# Mutating a nanobody against an HCP-like protein

The target is an HCP-like protein from Gigaspora margarita, possibly a single domain of it: MSSDKELCILGWKYQFGIDVEKDLEKAFDFYKQAADLGDAEGMFQIAEFYHLGIHVKKDRNKAFECFQKSASTGFEMGIS

The starting binder is a nanobody, numbered sequentially along its chain: QVQLVESGGGLVQAEGSLRLSCLVSGDISSPYVLGWYRQAPGKQREFVARILSNGDTEYADSVRGRFTISKDNSKKTLYLQMGSLQPEDTAVYYCRLQAPESYWGQGTQVTVSS

Folding the sequences together gives this model.
């Protein structure tokens, strides 16, 4: 499993408290690390955090930028 | 292979109701997260609601109190009961599974006329 995908799984676990205590700061940090490696799912999750104000202040401009990066990096529906 | 198929969309008048379904085929096991997203023309896909395998739910502020997410484990089906629909709820609605990889359905159109 690639390191960017492992980071996304860790973000997911901390975001939802899967086998660990829920920790949105760690979730954001892991998703950010995945996004920095070019992972489109990590970019999508970071965009969602900014869009909804999860752990970070709502920032529609940052959310829009991150959603666009995710789409252009090939975040594909129904494929994993 | 996991596949998600949405159904139940259509045209409805403002203040009306619709129930969306998402049939999950393939083998999935806990833990997982199932959710609904929507995308209006010219806009980014946005979160609507999610339900964890343990039953915990989360809603976008714009739909809280009007929409109810639920699941039927025996039928492998995710539901979205949408009430008090408004024209701004018009969008293609997508089902999403995270387990932990993301899977998306092809979407079902909901159109709310004034």
């Amino acid at each position: 499993m690639s390191s960017d995908k492992e980071l996304c799984i860790l973000g997911w676990k901390y975001q939802f408290g899967i086998d660990v205590e829920k920790d949105l700061e760690k979730a954001f940090d892991f998703y950010k690390q995945a996004a920095d490696l070019g992972d489109a799912e990590g970019m999508f999750q970071i965009a969602e955090f900014y869009h909804l104000g999860i752990h970070v202040k709502k920032d529609r401009n940052k959310a829009f930028e991150c959603f666009q990066k995710s789409a252009s990096t090939g975040f594909e529906m129904g494929i994993s | 292979q996991v596949q998600l198929v949405e159904s139940g969309g259509g045209l409805v008048q403002a203040e009306g109701s619709l129930r969306l379904s998402c049939l999950v085929s393939g083998d999935i096991s806990s833990p997982y997260v199932l959710g609904w997203y929507r995308q209006a023309p010219g806009k980014q896909r946005e979160f609507v609601a999610r339900i964890l395998s343990n039953g915990d739910t989360e809603y976008a502020d714009s739909v809280r109190g009007r929409f109810t997410i639920s699941k039927d484990n025996s039928k492998k089906t995710l539901y979205l009961q949408m009430g008090s629909l408004q024209p701004e709820d018009t969008a293609v609605y997508y089902c999403r599974l995270q387990a932990p990889e993301s899977y998306w359905g092809q979407g079902t159109q909901v159109t709310v006329s004034s």

All structures and outcomes here are computed predictions, untested by experiment.

1. With S102->Q in the binder's CDR3, predicted binding gets much worse. Glutamine keeps serine's hydrogen bond to target E41 and also rests against that residue. However, binder P31 loses target W12, and binder R96 loses its hydrogen bond to target Q45. The longer side chain may displace its neighbours.

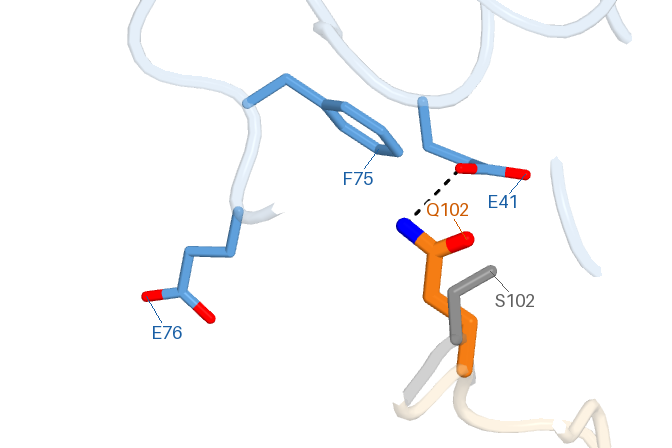
S102->Q near target E41, F75 and E76, with the old side chain gray, the new one orange and target residues blue. Throughout, dashed lines are the polar contacts of just the one model drawn; the text goes by what most predictions agree on, which may be fewer bonds.

2. Owing to Q98->M in CDR3, the modelled complex strengthens. Glutamine touches target W12, whereas methionine reaches both W12 and F16. A flexible, nonpolar chain probably suits these two aromatic rings, outweighing the loss of binder V33's contact with W12. This candidate becomes the best design so far.

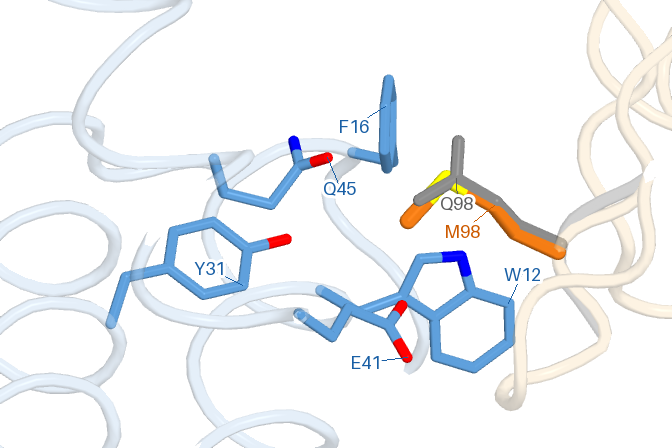
Q98->M with target W12, F16, Y31, E41 and Q45.

3. When V33->W is put into CDR1, predicted affinity falls sharply. Valine sits against target F16, but with tryptophan the binder finds no reliable placement. The large ring system probably cannot fit where valine does.

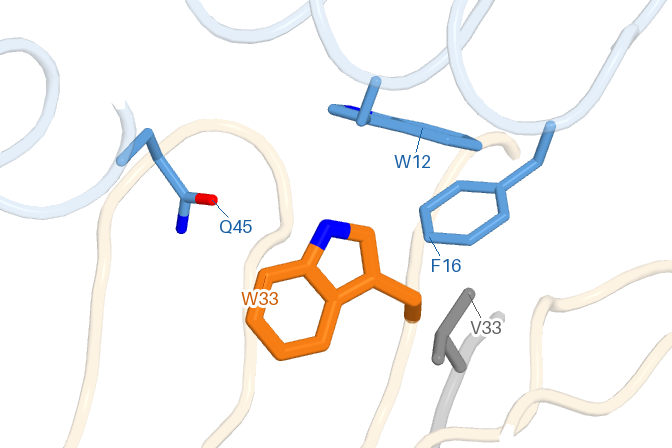
V33->W beside target W12, F16 and Q45.

4. As for E101->M in CDR3, predicted binding gets better. Glutamate has no consistent partner, while methionine lies against target K5, and binder Y37 gains packing against target E48. Added nonpolar contact may help, as may removing a negative charge near an acidic surface. The best design so far now carries M98 and M101.

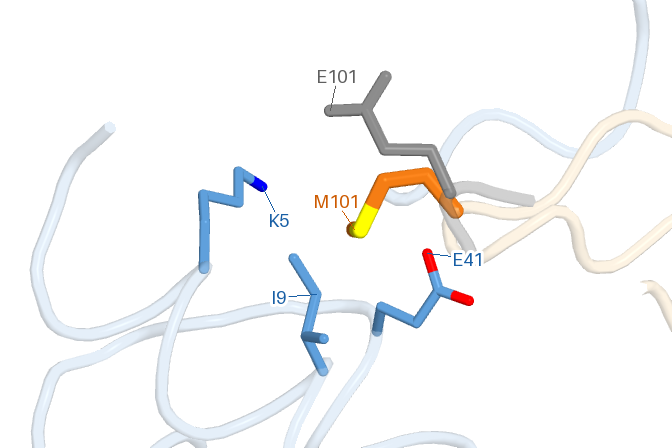
E101->M with target K5, I9 and E41.

5. Owing to M98->I, the modelled complex weakens greatly. Isoleucine keeps target W12 but misses F16, and binder S102 loses its hydrogen bond to target E41. Being nonpolar is evidently not enough: the shorter, branched chain seems to lack methionine's reach.

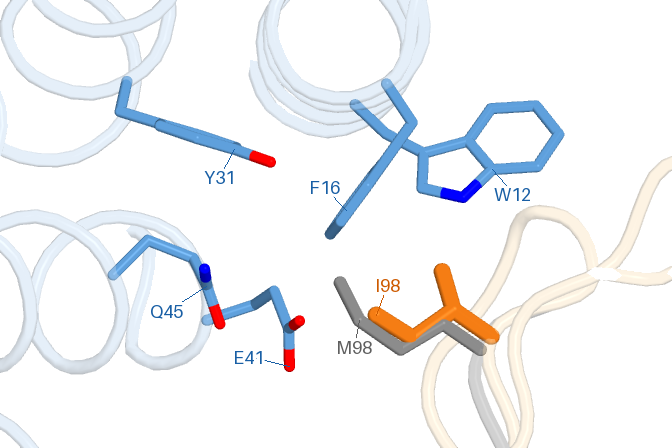
M98->I among target W12, F16, Y31, E41 and Q45.

6. Putting R50->Y into CDR2 lowers predicted affinity steeply. Arginine both packs against target F16 and forms a salt bridge with target E48. Tyrosine preserves only the packing, and binder R96 loses its hydrogen bond to target Q45. The missing charge pair is the likely cost.

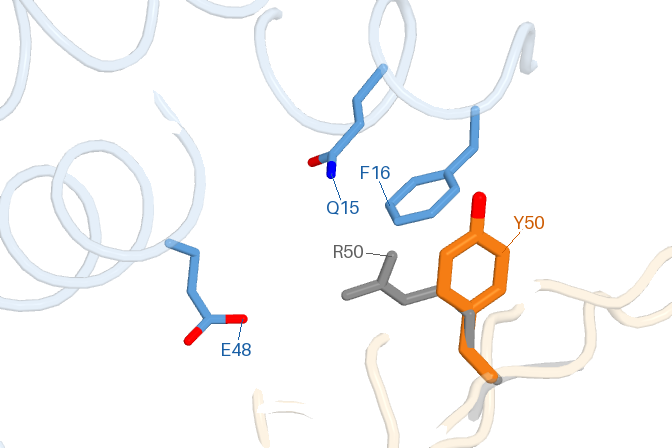
R50->Y near target Q15, F16 and E48.

7. When it comes to M98->Q, predicted binding gets much worse. This mutation restores the original residue in a binder that now has M101. Glutamine again touches target W12 without F16, supporting the idea that position 98 should span both rings.

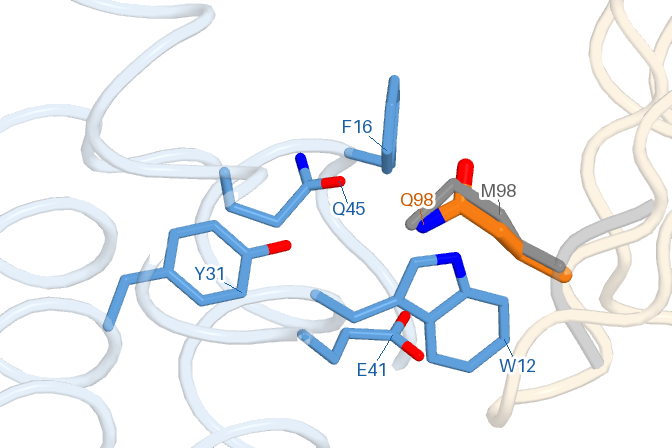
M98->Q with target W12, F16, Y31, E41 and Q45.

8. Owing to S102->D, the modelled complex weakens markedly. In the best design so far, serine hydrogen-bonds to target E41 through both side chain and backbone, and touches target F75. Aspartate gives these up and presses its negative charge close to E41, where repulsion is expected. Binder R96 also loses packing on target F44, and binder M101 leaves target K5.

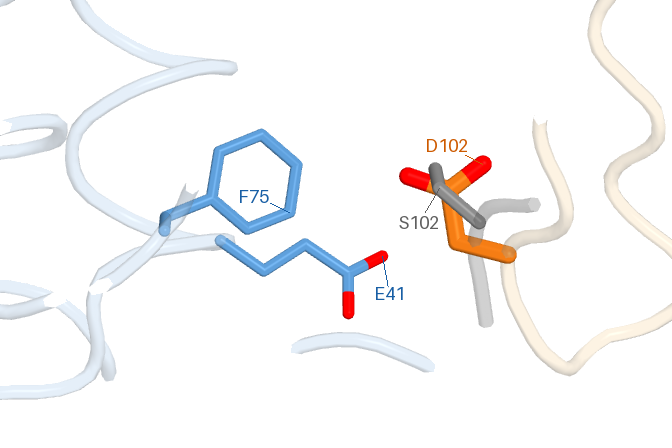
S102->D beside target E41 and F75.

9. With Y32->W in CDR1, predicted affinity holds about level. Either ring only grazes target W12, so the exchange probably has little to act on. The best design so far keeps its tyrosine.

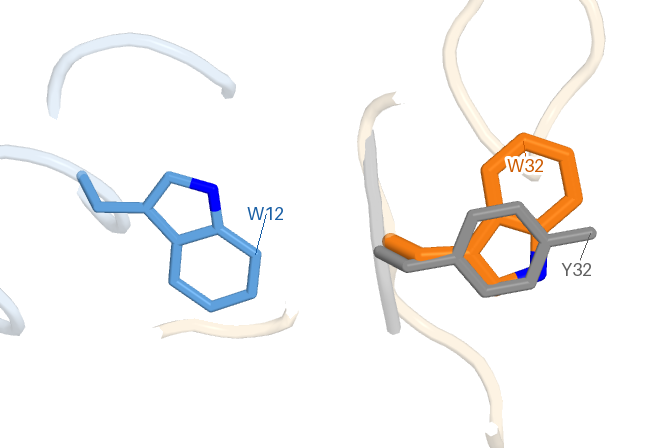
Y32->W and target W12.

10. In the case of S102->F, predicted binding gets worse. The ring lies against target C8, W12 and E41, but serine's hydrogen bonds and F75 contact disappear. Binder R45 gains target F44, while binder P31 loses target W12 and binder W104 loses target M77. The new packing appears to repay only part of the loss.

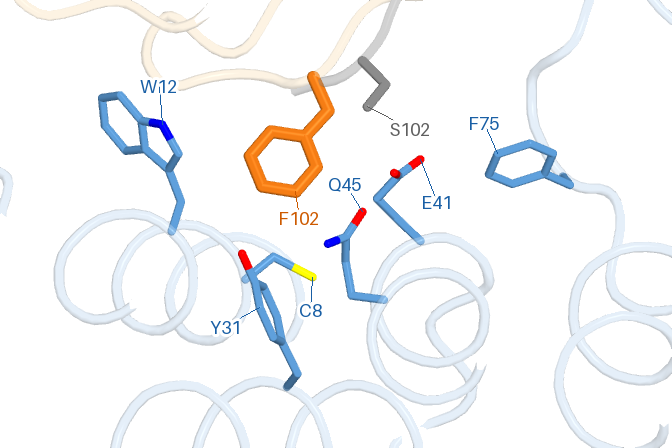
S102->F with target C8, W12, Y31, E41, Q45 and F75.

11. Owing to R50->G, the modelled complex weakens severely. Glycine has no side chain to meet target F16 or E48, and no dependable binding arrangement emerges. This suggests that arginine helps anchor the binder.

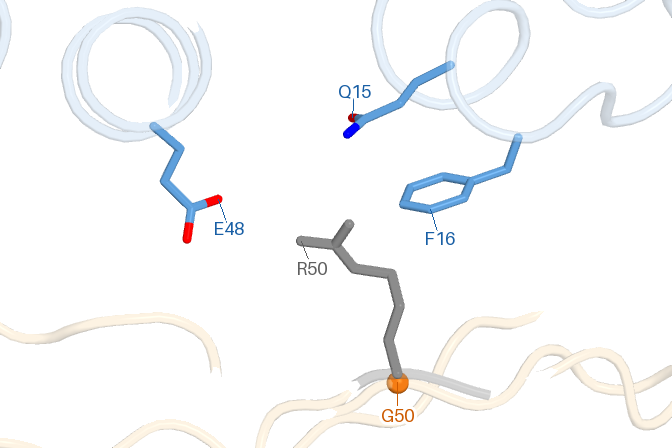
R50->G near target Q15, F16 and E48.

12. When M98->W enters the binder, predicted affinity falls. Tryptophan keeps target W12 and F16, adds target Y31 and Q45, and hydrogen-bonds to target E41. Meanwhile, binder Y37 loses packing on target E48, and binder R45 loses target M77. The bulky ring may win its local contacts at the expense of fit elsewhere.

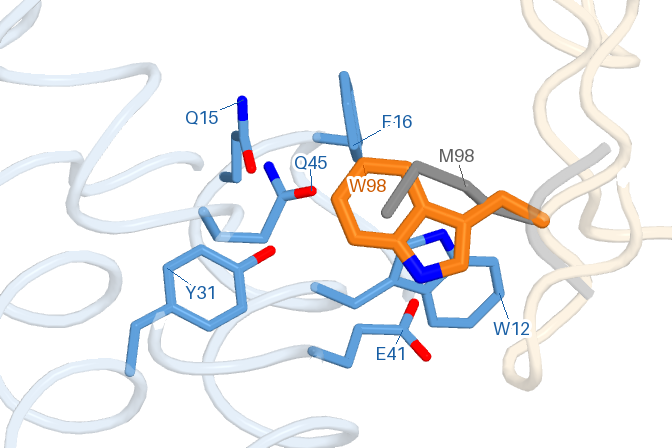
M98->W among target W12, Q15, F16, Y31, E41 and Q45.

13. As for P100->Y in CDR3, predicted binding gets far worse. Proline nestles against target I9 and W12, which tyrosine merely brushes. Binder M101 and W104 also lose target K5 and M77, respectively. Proline's compact ring probably both fits this surface and holds the loop in shape.

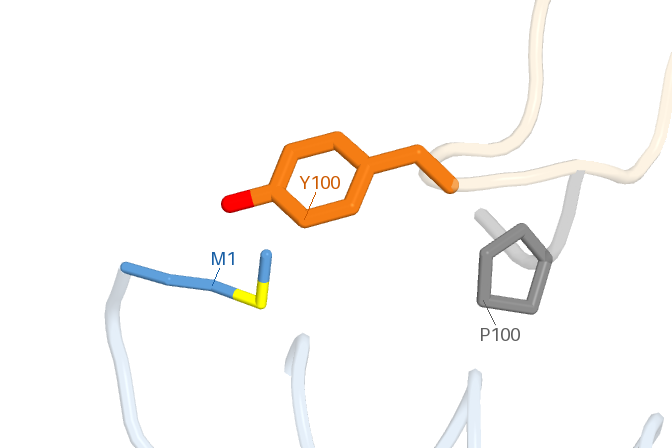
P100->Y with target M1, the old binder overlaid on the new pose.

14. Owing to R50->H, the modelled complex weakens greatly. Histidine retains target F16 but, being shorter and mostly uncharged, makes no salt bridge to target E48. Binder R45 pairs with E48 instead, while binder Y37 loses packing on target F44 and E48, and binder R96 on F44. The substitute bridge seems a poor trade.

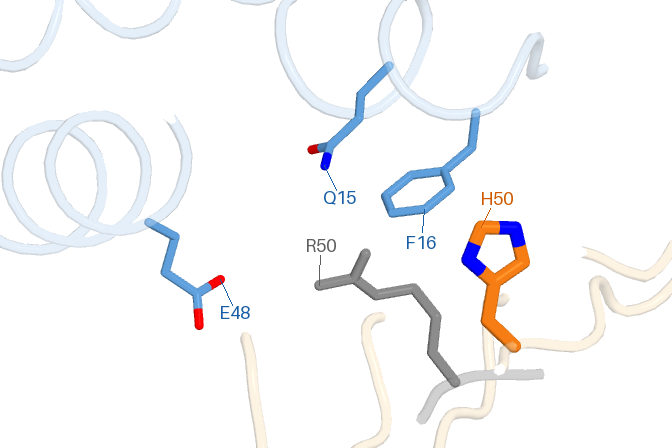
R50->H beside target Q15, F16 and E48.

15. Putting R50->L into the binder lowers predicted affinity sharply. Leucine also keeps only the contact with target F16. Binder R96 takes up a salt bridge to target E48 but loses its hydrogen bond to target Q45. As with tyrosine and histidine, packing alone apparently cannot replace arginine, even when another residue pairs with E48.

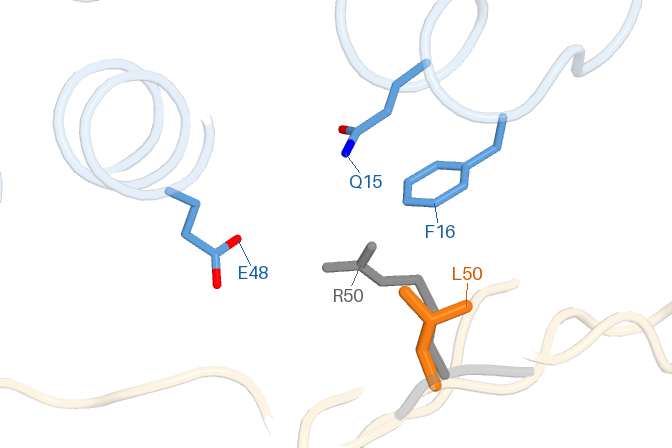
R50->L with target Q15, F16 and E48.

16. When it comes to P31->K in CDR1, predicted binding gets better. Proline touches target W12 and I18. Lysine gives up W12, keeps I18 and adds a salt bridge to target D19, probably a good match for adjacent nonpolar and acidic residues. Elsewhere, binder R45 and W104 leave target M77, and R45 packs and pairs its charge with target E76, which may also help. K31 joins M98 and M101 in the best design so far.

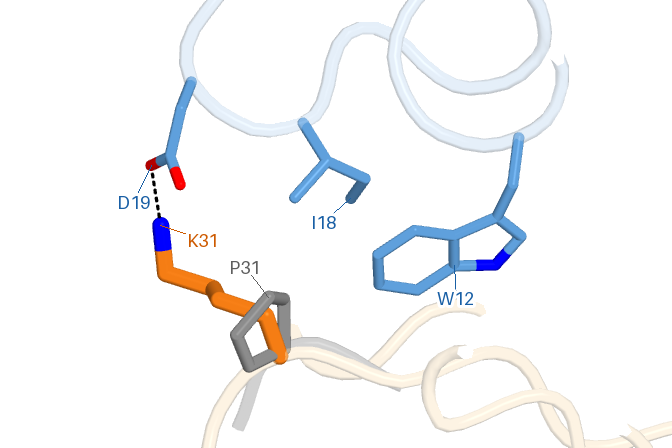
P31->K near target W12, I18 and D19.

17. Owing to S102->H, the modelled complex weakens markedly. Histidine still hydrogen-bonds to target E41 and also packs against it, but loses target F75. Binder W104 loses F75 too, and binder R45 parts from target E76. Together with glutamine, aspartate and phenylalanine, this suggests that the site accommodates larger residues poorly, even when they hydrogen-bond.

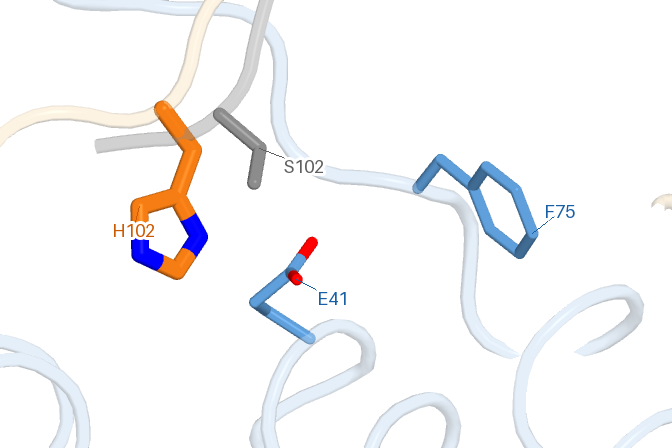
S102->H beside target E41 and F75.

18. With K31->W in the binder, predicted affinity falls steeply. Tryptophan keeps target I18 but cannot form the salt bridge to target D19. Binder R45 leaves target E76 and, along with W104, returns to target M77, while binder S102 loses target F75. Since proline also touches I18, lysine's advantage probably lies in its charge.

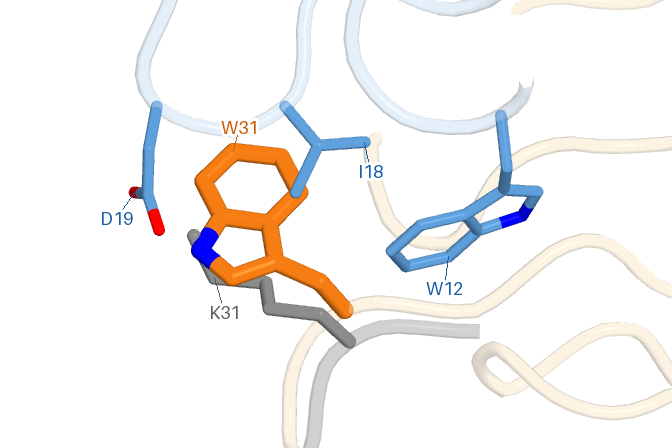
K31->W with target W12, I18 and D19.

19. In the case of R96->A in CDR3, predicted binding gets much worse. Arginine forms a salt bridge with target E41, packs against target F44 and hydrogen-bonds to target Q45. Alanine is too short to take over these roles, and the binder has no credible docked position. R96 is probably another anchor.

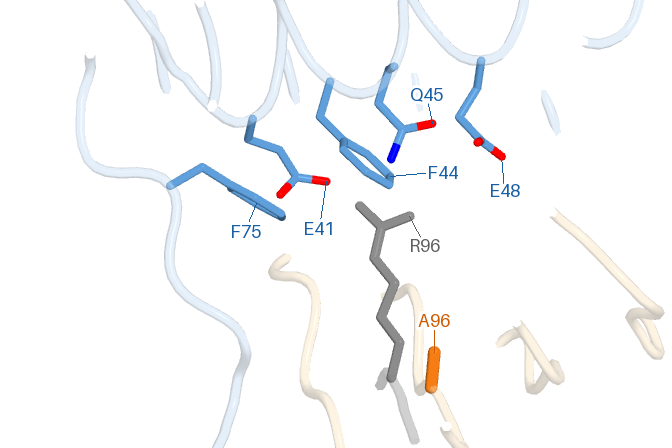
R96->A among target E41, F44, Q45, E48 and F75.

The best design overall carries P31->K/Q98->M/E101->M. It is predicted to bind far better than the starting nanobody, with a confidently modelled interface.

Its sequence is: QVQLVESGGGLVQAEGSLRLSCLVSGDISSKYVLGWYRQAPGKQREFVARILSNGDTEYADSVRGRFTISKDNSKKTLYLQMGSLQPEDTAVYYCRLMAPMSYWGQGTQVTVSS

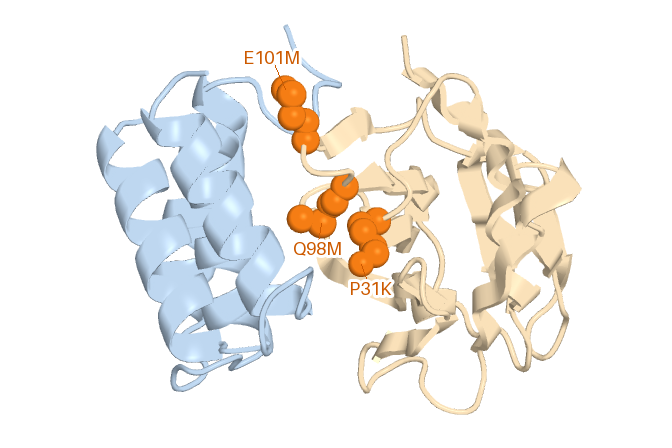
The final complex, with the target pale blue, the binder pale orange and side chains that differ from the start as orange spheres.

The predictions favor a binder that meets this target's acidic residues with long, positively charged side chains. Binder R50 pairs with target E48 and R96 with target E41, each also lying against a phenylalanine, while K31 pairs with target D19. In the final model, binder R45 bridges to target E76, and binder E58 makes the opposite kind of pair with target K22.

On the target's nonpolar patch of I9, W12 and F16, the predictions favor fit over bulk: a flexible methionine at binder position 98, a compact proline at 100 and a small valine at 33. Position 102 does best with serine, a small hydrogen-bond donor for target E41. Methionine is preferred to glutamate at 101, although its contact with target K5 is not a steady feature of the final model. Binder Y37, Q44, F47, L52 and W104 complete the packing, but no candidate tests them.

The changes to avoid, on these predictions, are removing the positive charge at binder positions 31, 50 or 96, placing an acid beside target E41, shortening the reach of position 98, and putting large rings at 33, 98, 100 or 102.